Editing a nanobody against a glyoxalase-family protein

The target is a glyoxalase/fosfomycin resistance/dioxygenase domain-containing protein from the Bacteroidota/Chlorobiota group.

Target sequence: MNLTLLVIRSAIPEQLAEFYTLFGLTFDYHRHGNSPYHYSAHIGPTLLEIYPLLKGQEKADTSIRLGFAINEFEQTVADLTLLGATIHQPAVETEWGLMAIVGDPEGRKIELYKETKI

Starting nanobody, numbered sequentially: QVQLVESGGGLVQPRGSLRLSCAASGFEGKTYILSWYRQAPGKEREMVSTILMSSSFINYSDSVKGRFTISRDNAKNTVYLHMNSLKPEDTAVYYCNARYRSLEPWGQGTQVTVSS

Modelled complex:
């Protein structure tokens, strides 16, 4: 079984997508049928999509927590720091390897793990 | 191939204003980080302001918040640092820096002097 689709809603979809490109994601901006325009990126077999808020939705749901294993870990954490992103937990060794916790532009907590070379 | 050229430095009175420019070439169509740094005599180089090109992500050091504004003109591939309410402590050589993958080019710097 594979997770094929993850959709998140954002009050600032473009800015959110640009933030996530710092982790190595590449977004396509498009629509399907009558959908609103949205950002779409592949995370392995999973499609991550960032949609604008639903009609009548006042604020984004920011309780979701995402985790990414990334290749350029140290550079990515340094770049996020330079850009003023919230660092909830600086890089620290864990039983799962080197990890940091950052905030996205809407306040979602994002776990970053150093990808072990394969 | 990649080049950063600063301009707009000079002598200015306290509480005055200046606009620095950083013309970037070789980054067309790329998303990169552009920063202004400054170095006063006898001090270490410090970040002043940072922008992620092609986005609205902007950061300022605490010492310049509310006085300095970073902006861009995408058509000219140019980033500006608008400096207002200048103080003698702002006297430094100001450098433009870009970060894109393994590339971290620097400009040659432009002198800003704030004196009465």
């Amino acid at each position: 079984m594979n997770l094929t689709l993850l959709v998140i809603r954002s009050a600032i979809p473009e800015q959110l997508a640009e933030f996530y490109t710092l982790f190595g994601l590449t977004f396509d901006y498009h629509r399907h049928g009558n959908s609103p325009y949205h950002y779409s990126a592949h995370i392995g077999p999973t499609l991550l999509e960032i949609y604008p808020l639903l009609k009548g939705q006042e604020k984004a749901d920011t309780s979701i927590r995402l985790g990414f294993a990334i290749n350029e870990f140290e550079q990515t954490v340094a770049d996020l720091t330079l850009l003023g992103a919230t660092i909830h937990q600086p890089a620290v060794e864990t039983e799962w390897g080197l990890m940091a916790i950052v905030g996205d532009p809407e306040g979602r907590k994002i776990e970053l793990y150093k990808e072990t070379k394969i | 191939q990649v080049q950063l050229v600063e301009s707009g430095g000079g002598l200015v009175q306290p509480r005055g204003s200046l606009r620095l420019s950083c013309a970037a070439s070789g980054f067309e169509g790329k998303t990169y980080i552009l920063s202004w740094y400054r170095q006063a005599p006898g001090k270490e180089r410090e970040m002043v302001s940072t922008i992620l090109m092609s986005s609205s992500f902007i950061n300022y050091s605490d010492s310049v918040k509310g006085r300095f504004t970073i902006s861009r003109d995408n058509a000219k591939n140019t980033v500006y640092l608008h400096m207002n309410s200048l103080k003698p402590e702002d006297t430094a050589v100001y450098y433009c820096n870009a970060r894109y993958r393994s590339l971290e080019p620097w400009g040659q710097g432009t002198q800003v002097t704030v004196s009465s």

Every structure and binding outcome here is computed rather than measured.

Gain, loss or no change from editing the binder's Ser35 to Gln, in CDR1?

Result: A large predicted loss. Serine only grazes target Leu82, and with glutamine no reliable complex is modelled. The longer side chain may not fit, so the start remains the working design.

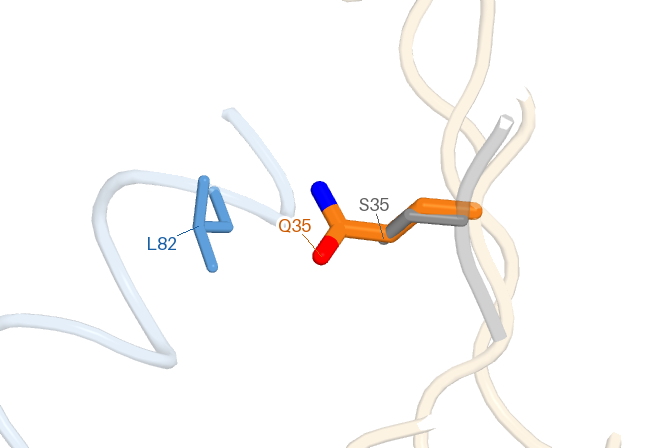
Ser35 to Gln near target Leu82, with the old side chain gray, the new one orange and target residues blue. The close-ups each come from a single predicted structure, whose polar contacts are dashed; the text goes by what most predictions agree on, which may be fewer bonds.

Does Arg99 to Ala, in CDR3, hold the target more firmly?

Result: No, far less firmly in the prediction. Arginine forms a salt bridge with target Asp79 and rests against Leu82. Alanine has neither the charge nor the reach, which probably explains why no dependable pose emerges.

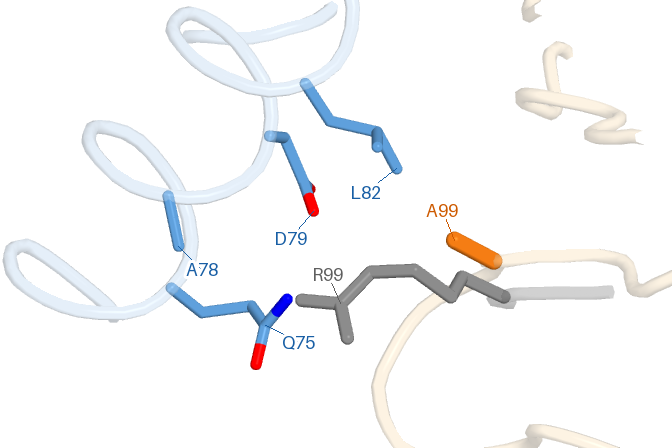
Arg99 to Ala near target Asp79 and Leu82.

What happens to binding with Met53 to Pro and Phe57 to Leu, both in CDR2?

Result: It is predicted to rise. Proline meets target Glu18, where methionine had no stable contact. Leucine keeps target Phe19 but trades Gln15, Glu18 and Pro105 for the hydrophobic Leu83 and Ala85. Binder Arg101 loses its backbone hydrogen bond to target Gln75. Proline may stiffen the loop, though neither edit can be credited separately. Both enter the working design.

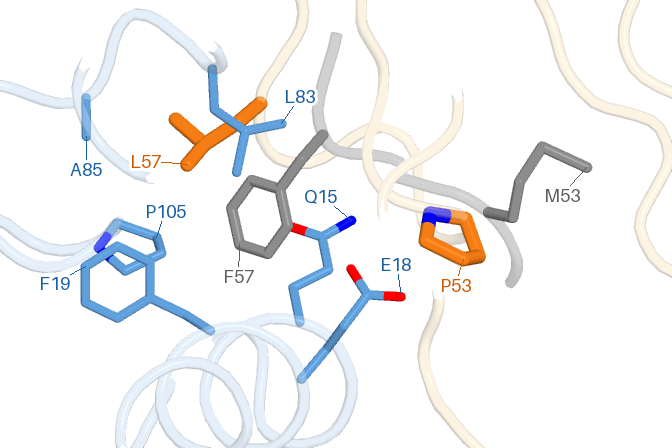
Met53 to Pro and Phe57 to Leu near target Glu18, Phe19 and Leu83.

Is Ser54 to Lys, in CDR2, worth synthesizing for tighter binding?

Result: Probably not; predicted binding is about the same. Lysine keeps the backbone hydrogen bond to target Glu18, gives up serine's side-chain bond and adds a salt bridge to Glu14. Binder Ser56 gains bonds to Glu18, while Ile33 and Pro53 lose packing. These shifts may cancel, and the edit is set aside.

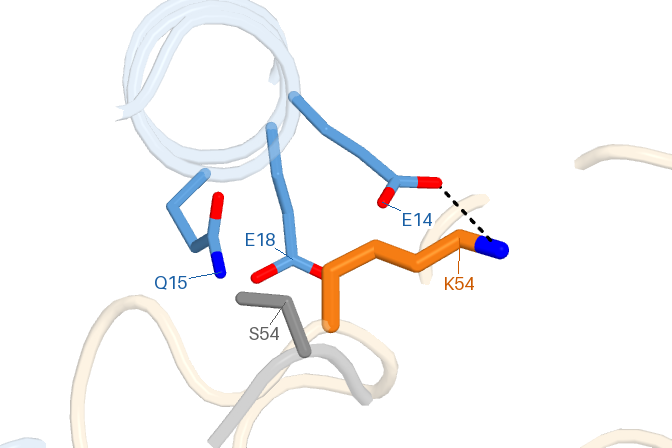
Ser54 to Lys near target Glu14 and Glu18.

Leu52 to Ile with Pro53 to Tyr, in CDR2, would impair recognition: true?

Result: True, predicted recognition falls sharply. Isoleucine keeps leucine's contacts with target Glu18, Leu22 and Leu83, but tyrosine only brushes Glu18, and binder Leu57 leaves target Ala85. These small shifts do not explain so large a drop.

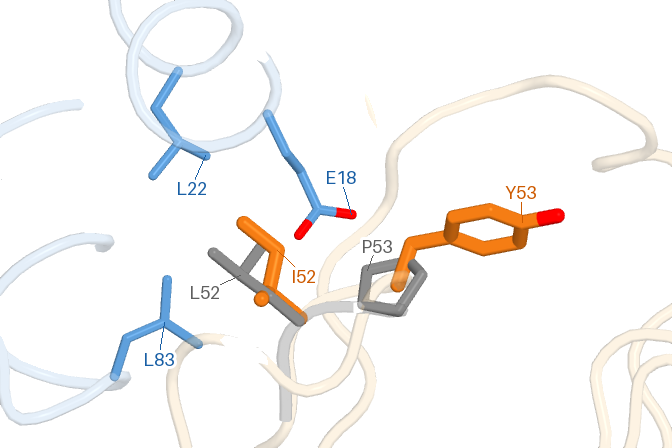
Leu52 to Ile and Pro53 to Tyr near target Glu18, Leu22 and Leu83.

Gain, loss or no change from Thr50 to Asp, Leu52 to Arg, Ser56 to Lys and Ile58 to Trp, all in CDR2?

Result: A large predicted loss, with no credible pose. Binder Thr50 and Leu52 both lie against target Leu83, so burying charges there may be costly, though no single edit can be blamed.

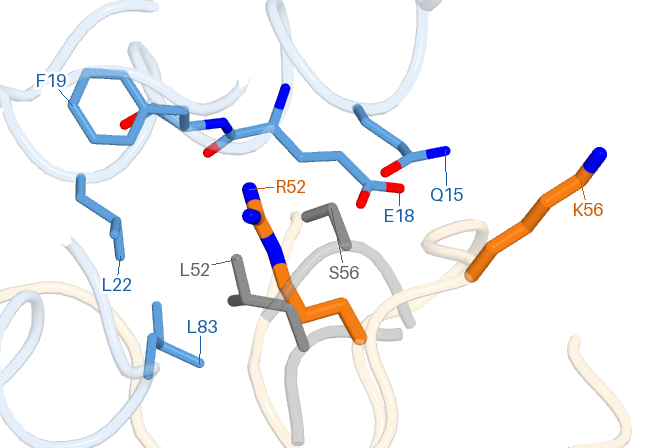
Leu52 to Arg and Ser56 to Lys near target Gln15, Leu22 and Leu83.

Do Ser54 to Lys, Ser56 to Asn, Leu57 to Tyr and Arg101 to Leu give a firmer hold?

Result: No, the modelled hold is weaker. Lysine again pairs with target Glu14 and tyrosine adds Pro105, but asparagine loses Gln15, and leucine drops arginine's hydrogen bond to the target's Gly24 backbone. The lost contacts may outweigh the new ones.

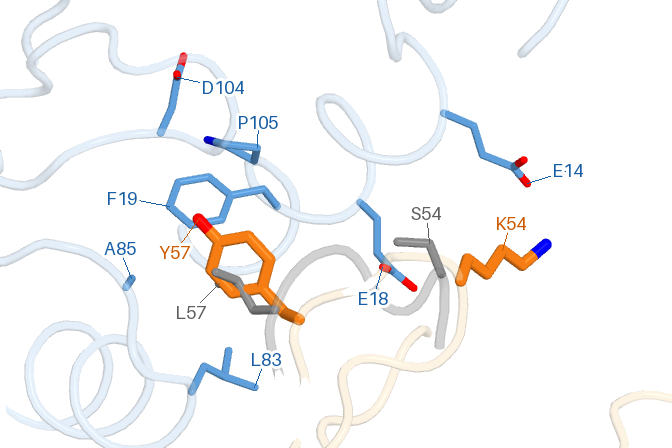
Ser54 to Lys and Leu57 to Tyr near target Glu14, Phe19 and Pro105.

What happens to binding with Thr50 to Trp, Leu52 to Tyr, Ser56 to Arg and Arg101 to Asn?

Result: It is expected to fall steeply, and no trustworthy complex forms. Binder positions 50 and 52 already sit against the target's leucines, so aromatic rings may crowd them, although the other edits could contribute.

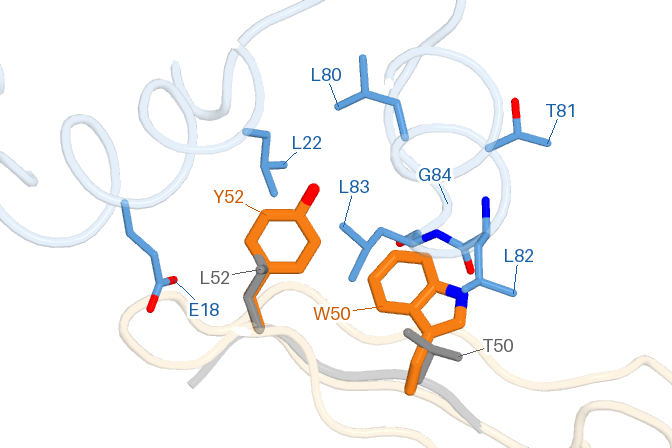
Thr50 to Trp and Leu52 to Tyr, laid onto the earlier design's pose, near target Leu22, Leu82 and Leu83.

Is Thr50 to Tyr with Asn59 to Ser, in CDR2, worth making?

Result: No, predicted binding is far worse and the pose is uncertain. Threonine nestles against target Leu82 and Leu83, while asparagine hydrogen-bonds to the Leu82 backbone. Tyrosine may be too large for the first role and serine too short for the second.

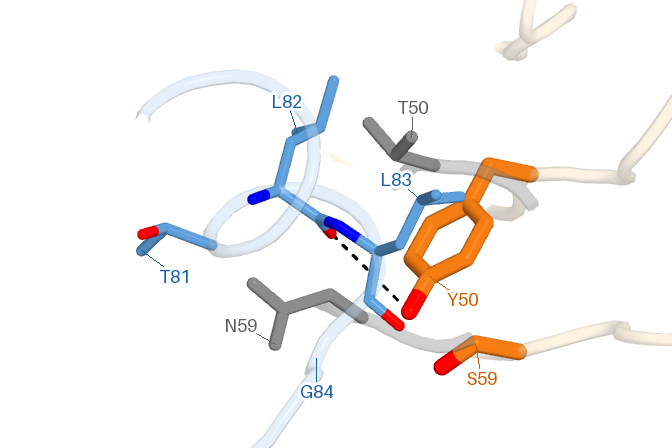
Thr50 to Tyr and Asn59 to Ser near target Leu82, Leu83 and Gly84.

Would Thr50 to Met, Leu52 to Asn, Asn59 to Trp and Arg101 to Leu impair recognition?

Result: Yes, severely in the prediction, which finds no reliable placement. The edits replace much of what touches target Leu82 and Leu83, including the hydrogen-bonding asparagine, so the cause is unresolved.

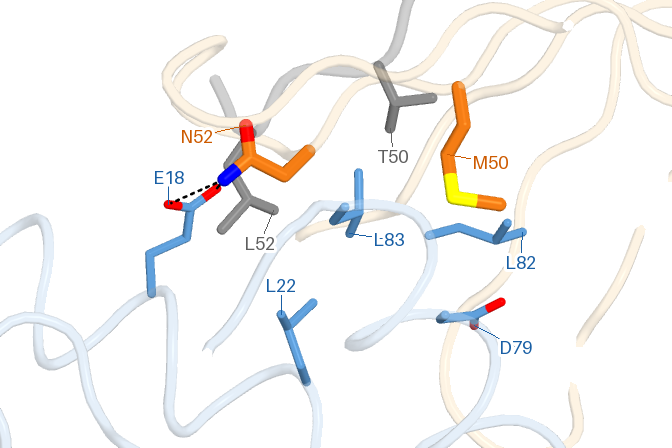
Thr50 to Met and Leu52 to Asn near target Leu22, Leu82 and Leu83.

Gain, loss or no change from Ser56 to Arg, Leu57 to Phe, Ile58 to Leu and Asn59 to Met?

Result: A large predicted loss, without a convincing pose. The starting binder accommodates Phe57, so suspicion falls more on the other edits. Methionine, for example, cannot reproduce asparagine's hydrogen bond to target Leu82.

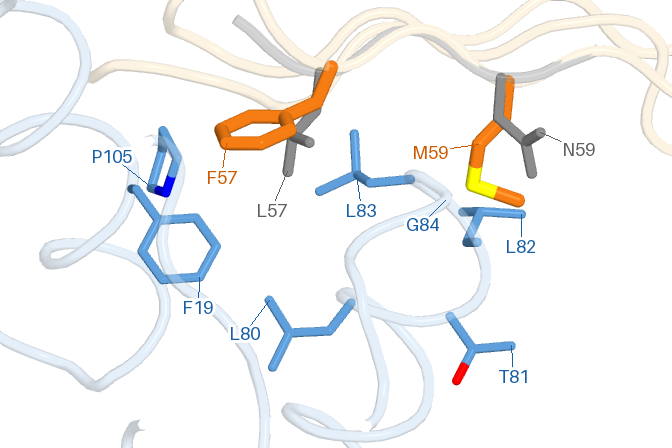
Leu57 to Phe and Asn59 to Met, laid onto the earlier design's pose, near target Phe19, Leu82 and Leu83.

Does Leu52 to Ser, in CDR2, hold the target more firmly?

Result: Yes, more firmly in the model. Serine gives up target Leu22 but still touches Leu83 and now hydrogen-bonds to Glu18. Binder Ser56 also bonds to Glu18, although Thr31 and Pro53 lose contact with it. A small hydroxyl side chain seems to let the loop settle around this carboxylate. Ser52 joins the working design.

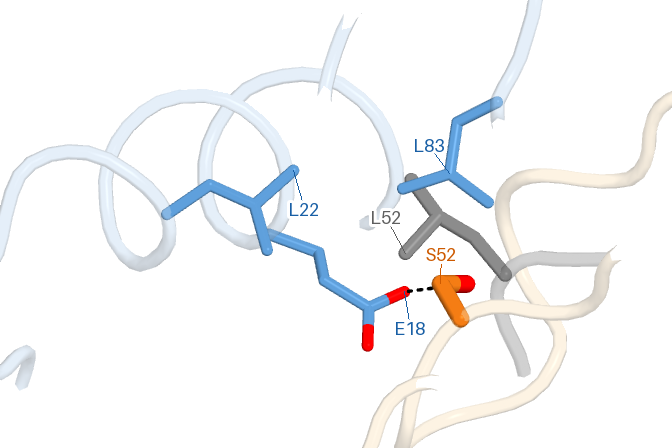
Leu52 to Ser near target Glu18, Leu22 and Leu83.

What happens to binding with Arg99 to Val, in CDR3?

Result: Predicted binding drops sharply. The salt bridge to target Asp79 disappears, and valine only skims Gln75, Asp79 and Leu82. Together with the alanine candidate, this suggests the position needs length and positive charge.

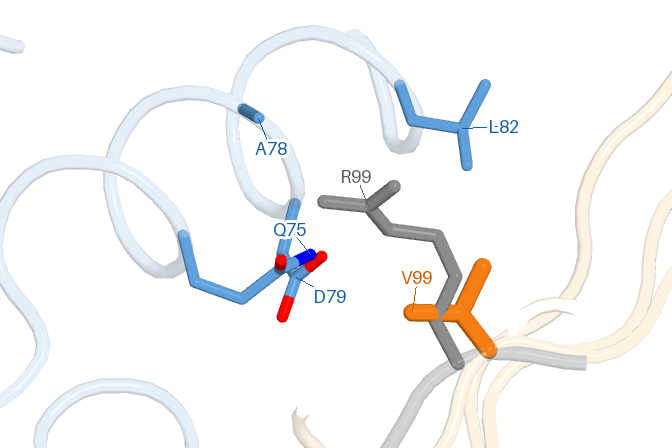
Arg99 to Val near target Gln75, Asp79 and Leu82.

Is Arg101 to Gly, in CDR3, worth synthesizing?

Result: Probably not; computed binding looks unchanged. By now arginine merely brushes target Glu72 and Gln75, while glycine bonds to Gln75 through its backbone. The side chain appears dispensable, but the working design stays as it is.

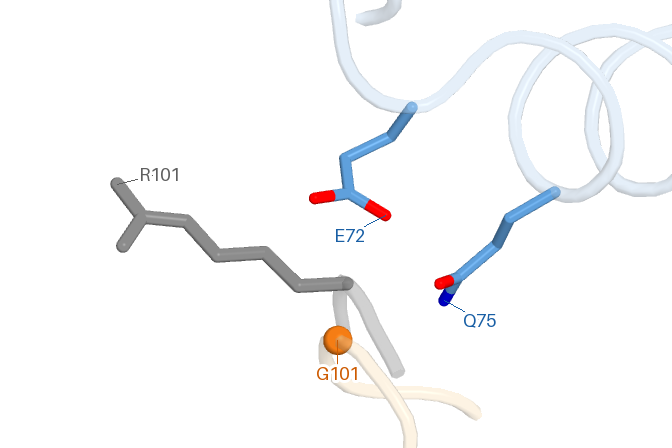
Arg101 to Gly near target Glu72 and Gln75.

Ser54 to Lys, Ser55 to Gly, Arg101 to Gly and Glu104 to Asn would impair recognition: true?

Result: Not true; predicted recognition improves. Lys54 lies against target Glu18 and keeps the backbone bond to it, this time without a Glu14 salt bridge. Gly101 bonds to target Gln75. Binder position 55 still only grazes Glu18, and position 104 makes no lasting contact. Lys54 and Gly101 each changed little alone, so the contacts do not explain the gain. Loop flexibility or a more positive charge facing this acidic surface may help. All four edits enter the working design.

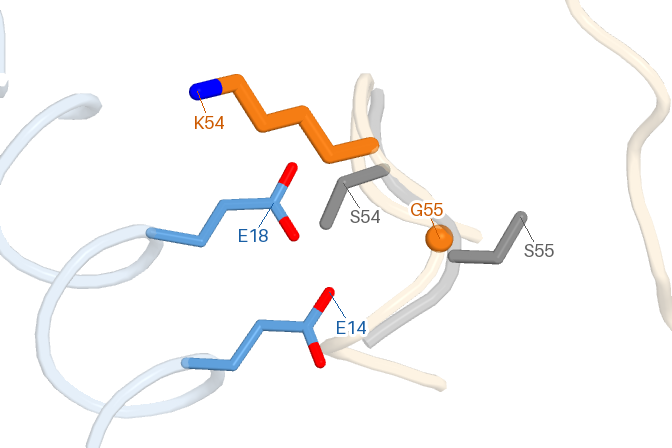
Ser54 to Lys and Ser55 to Gly near target Glu14 and Glu18.

Gain, loss or no change from Ser52 to Phe, in CDR2?

Result: A large predicted loss. The ring reaches target Leu22, Asp79, Leu82 and Leu83 but forfeits the hydrogen bond to Glu18. Binder Ile33 and Thr50 lose target Leu83, suggesting that the added bulk displaces its neighbors.

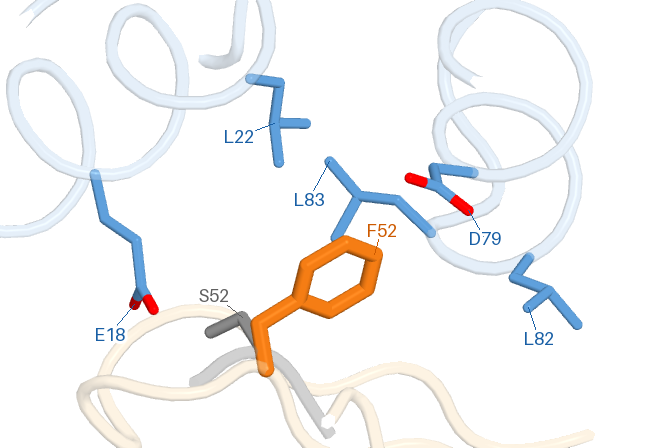
Ser52 to Phe near target Glu18, Leu22 and Leu83.

Do Ser35 to Glu, Gly55 to Leu, Ser56 to Lys and Asn59 to Lys give a firmer hold?

Result: No, the predicted hold is far weaker, and the binder sits differently. Glu35 finds no stable partner, Leu55 spreads across the target's Gln15 to Leu22 stretch, and Lys59 pairs with target Asp79. These new contacts apparently cannot replace Ser56's hydrogen bonds to target Glu18 and Asn59's to Leu82.

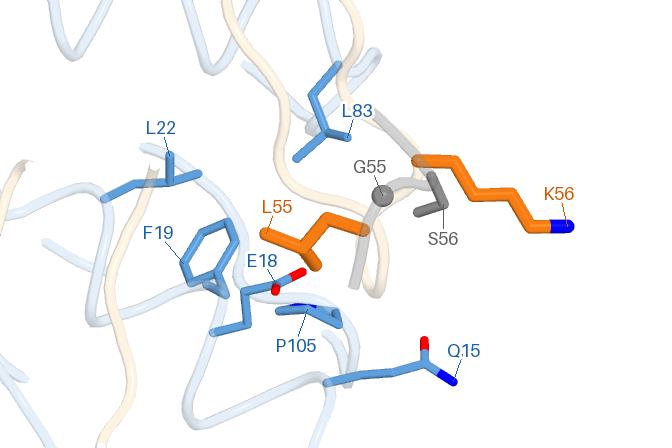
Gly55 to Leu and Ser56 to Lys near target Gln15, Glu18 and Leu83, with the old binder laid onto the new pose.

The best design overall carries Ser52, Pro53, Lys54, Gly55, Leu57, Gly101 and Asn104. It is predicted to bind far better than the start, with a confidently modelled interface.

Final sequence: QVQLVESGGGLVQPRGSLRLSCAASGFEGKTYILSWYRQAPGKEREMVSTISPKGSLINYSDSVKGRFTISRDNAKNTVYLHMNSLKPEDTAVYYCNARYGSLNPWGQGTQVTVSS

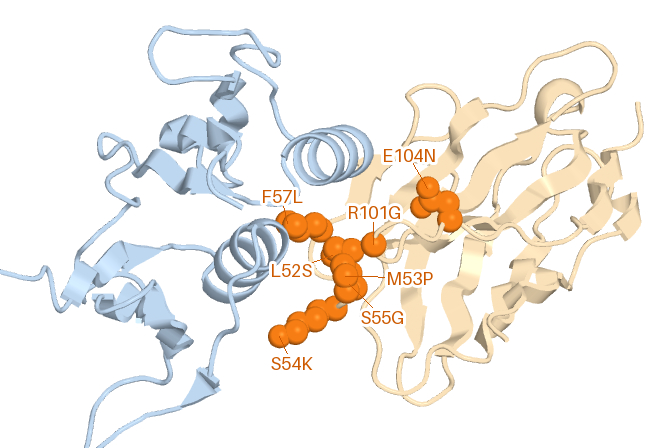
The final complex, with the target pale blue, the binder pale orange and side chains that differ from the start as orange spheres.

The predictions favor a binder that grips two helical patches. Around target Glu18, they favor small hydrogen-bonding serines at binder positions 52 and 56, a backbone bond from 54, and Leu57 against target Phe19. On the other helix, they favor long, positive Arg99 at target Asp79, compact Ile33 and Thr50 against Leu83, and Asn59 bonded to the Leu82 backbone. Binder position 101 can reach target Gln75 without a side chain.

They disfavor short, uncharged replacements for Arg99, glutamine at 35 and bulk at 52. Every candidate altering Thr50, Ser56 or Asn59 also scores worse, though always alongside other edits. In these models, extra contacts seldom repay the loss of a well-placed polar bond.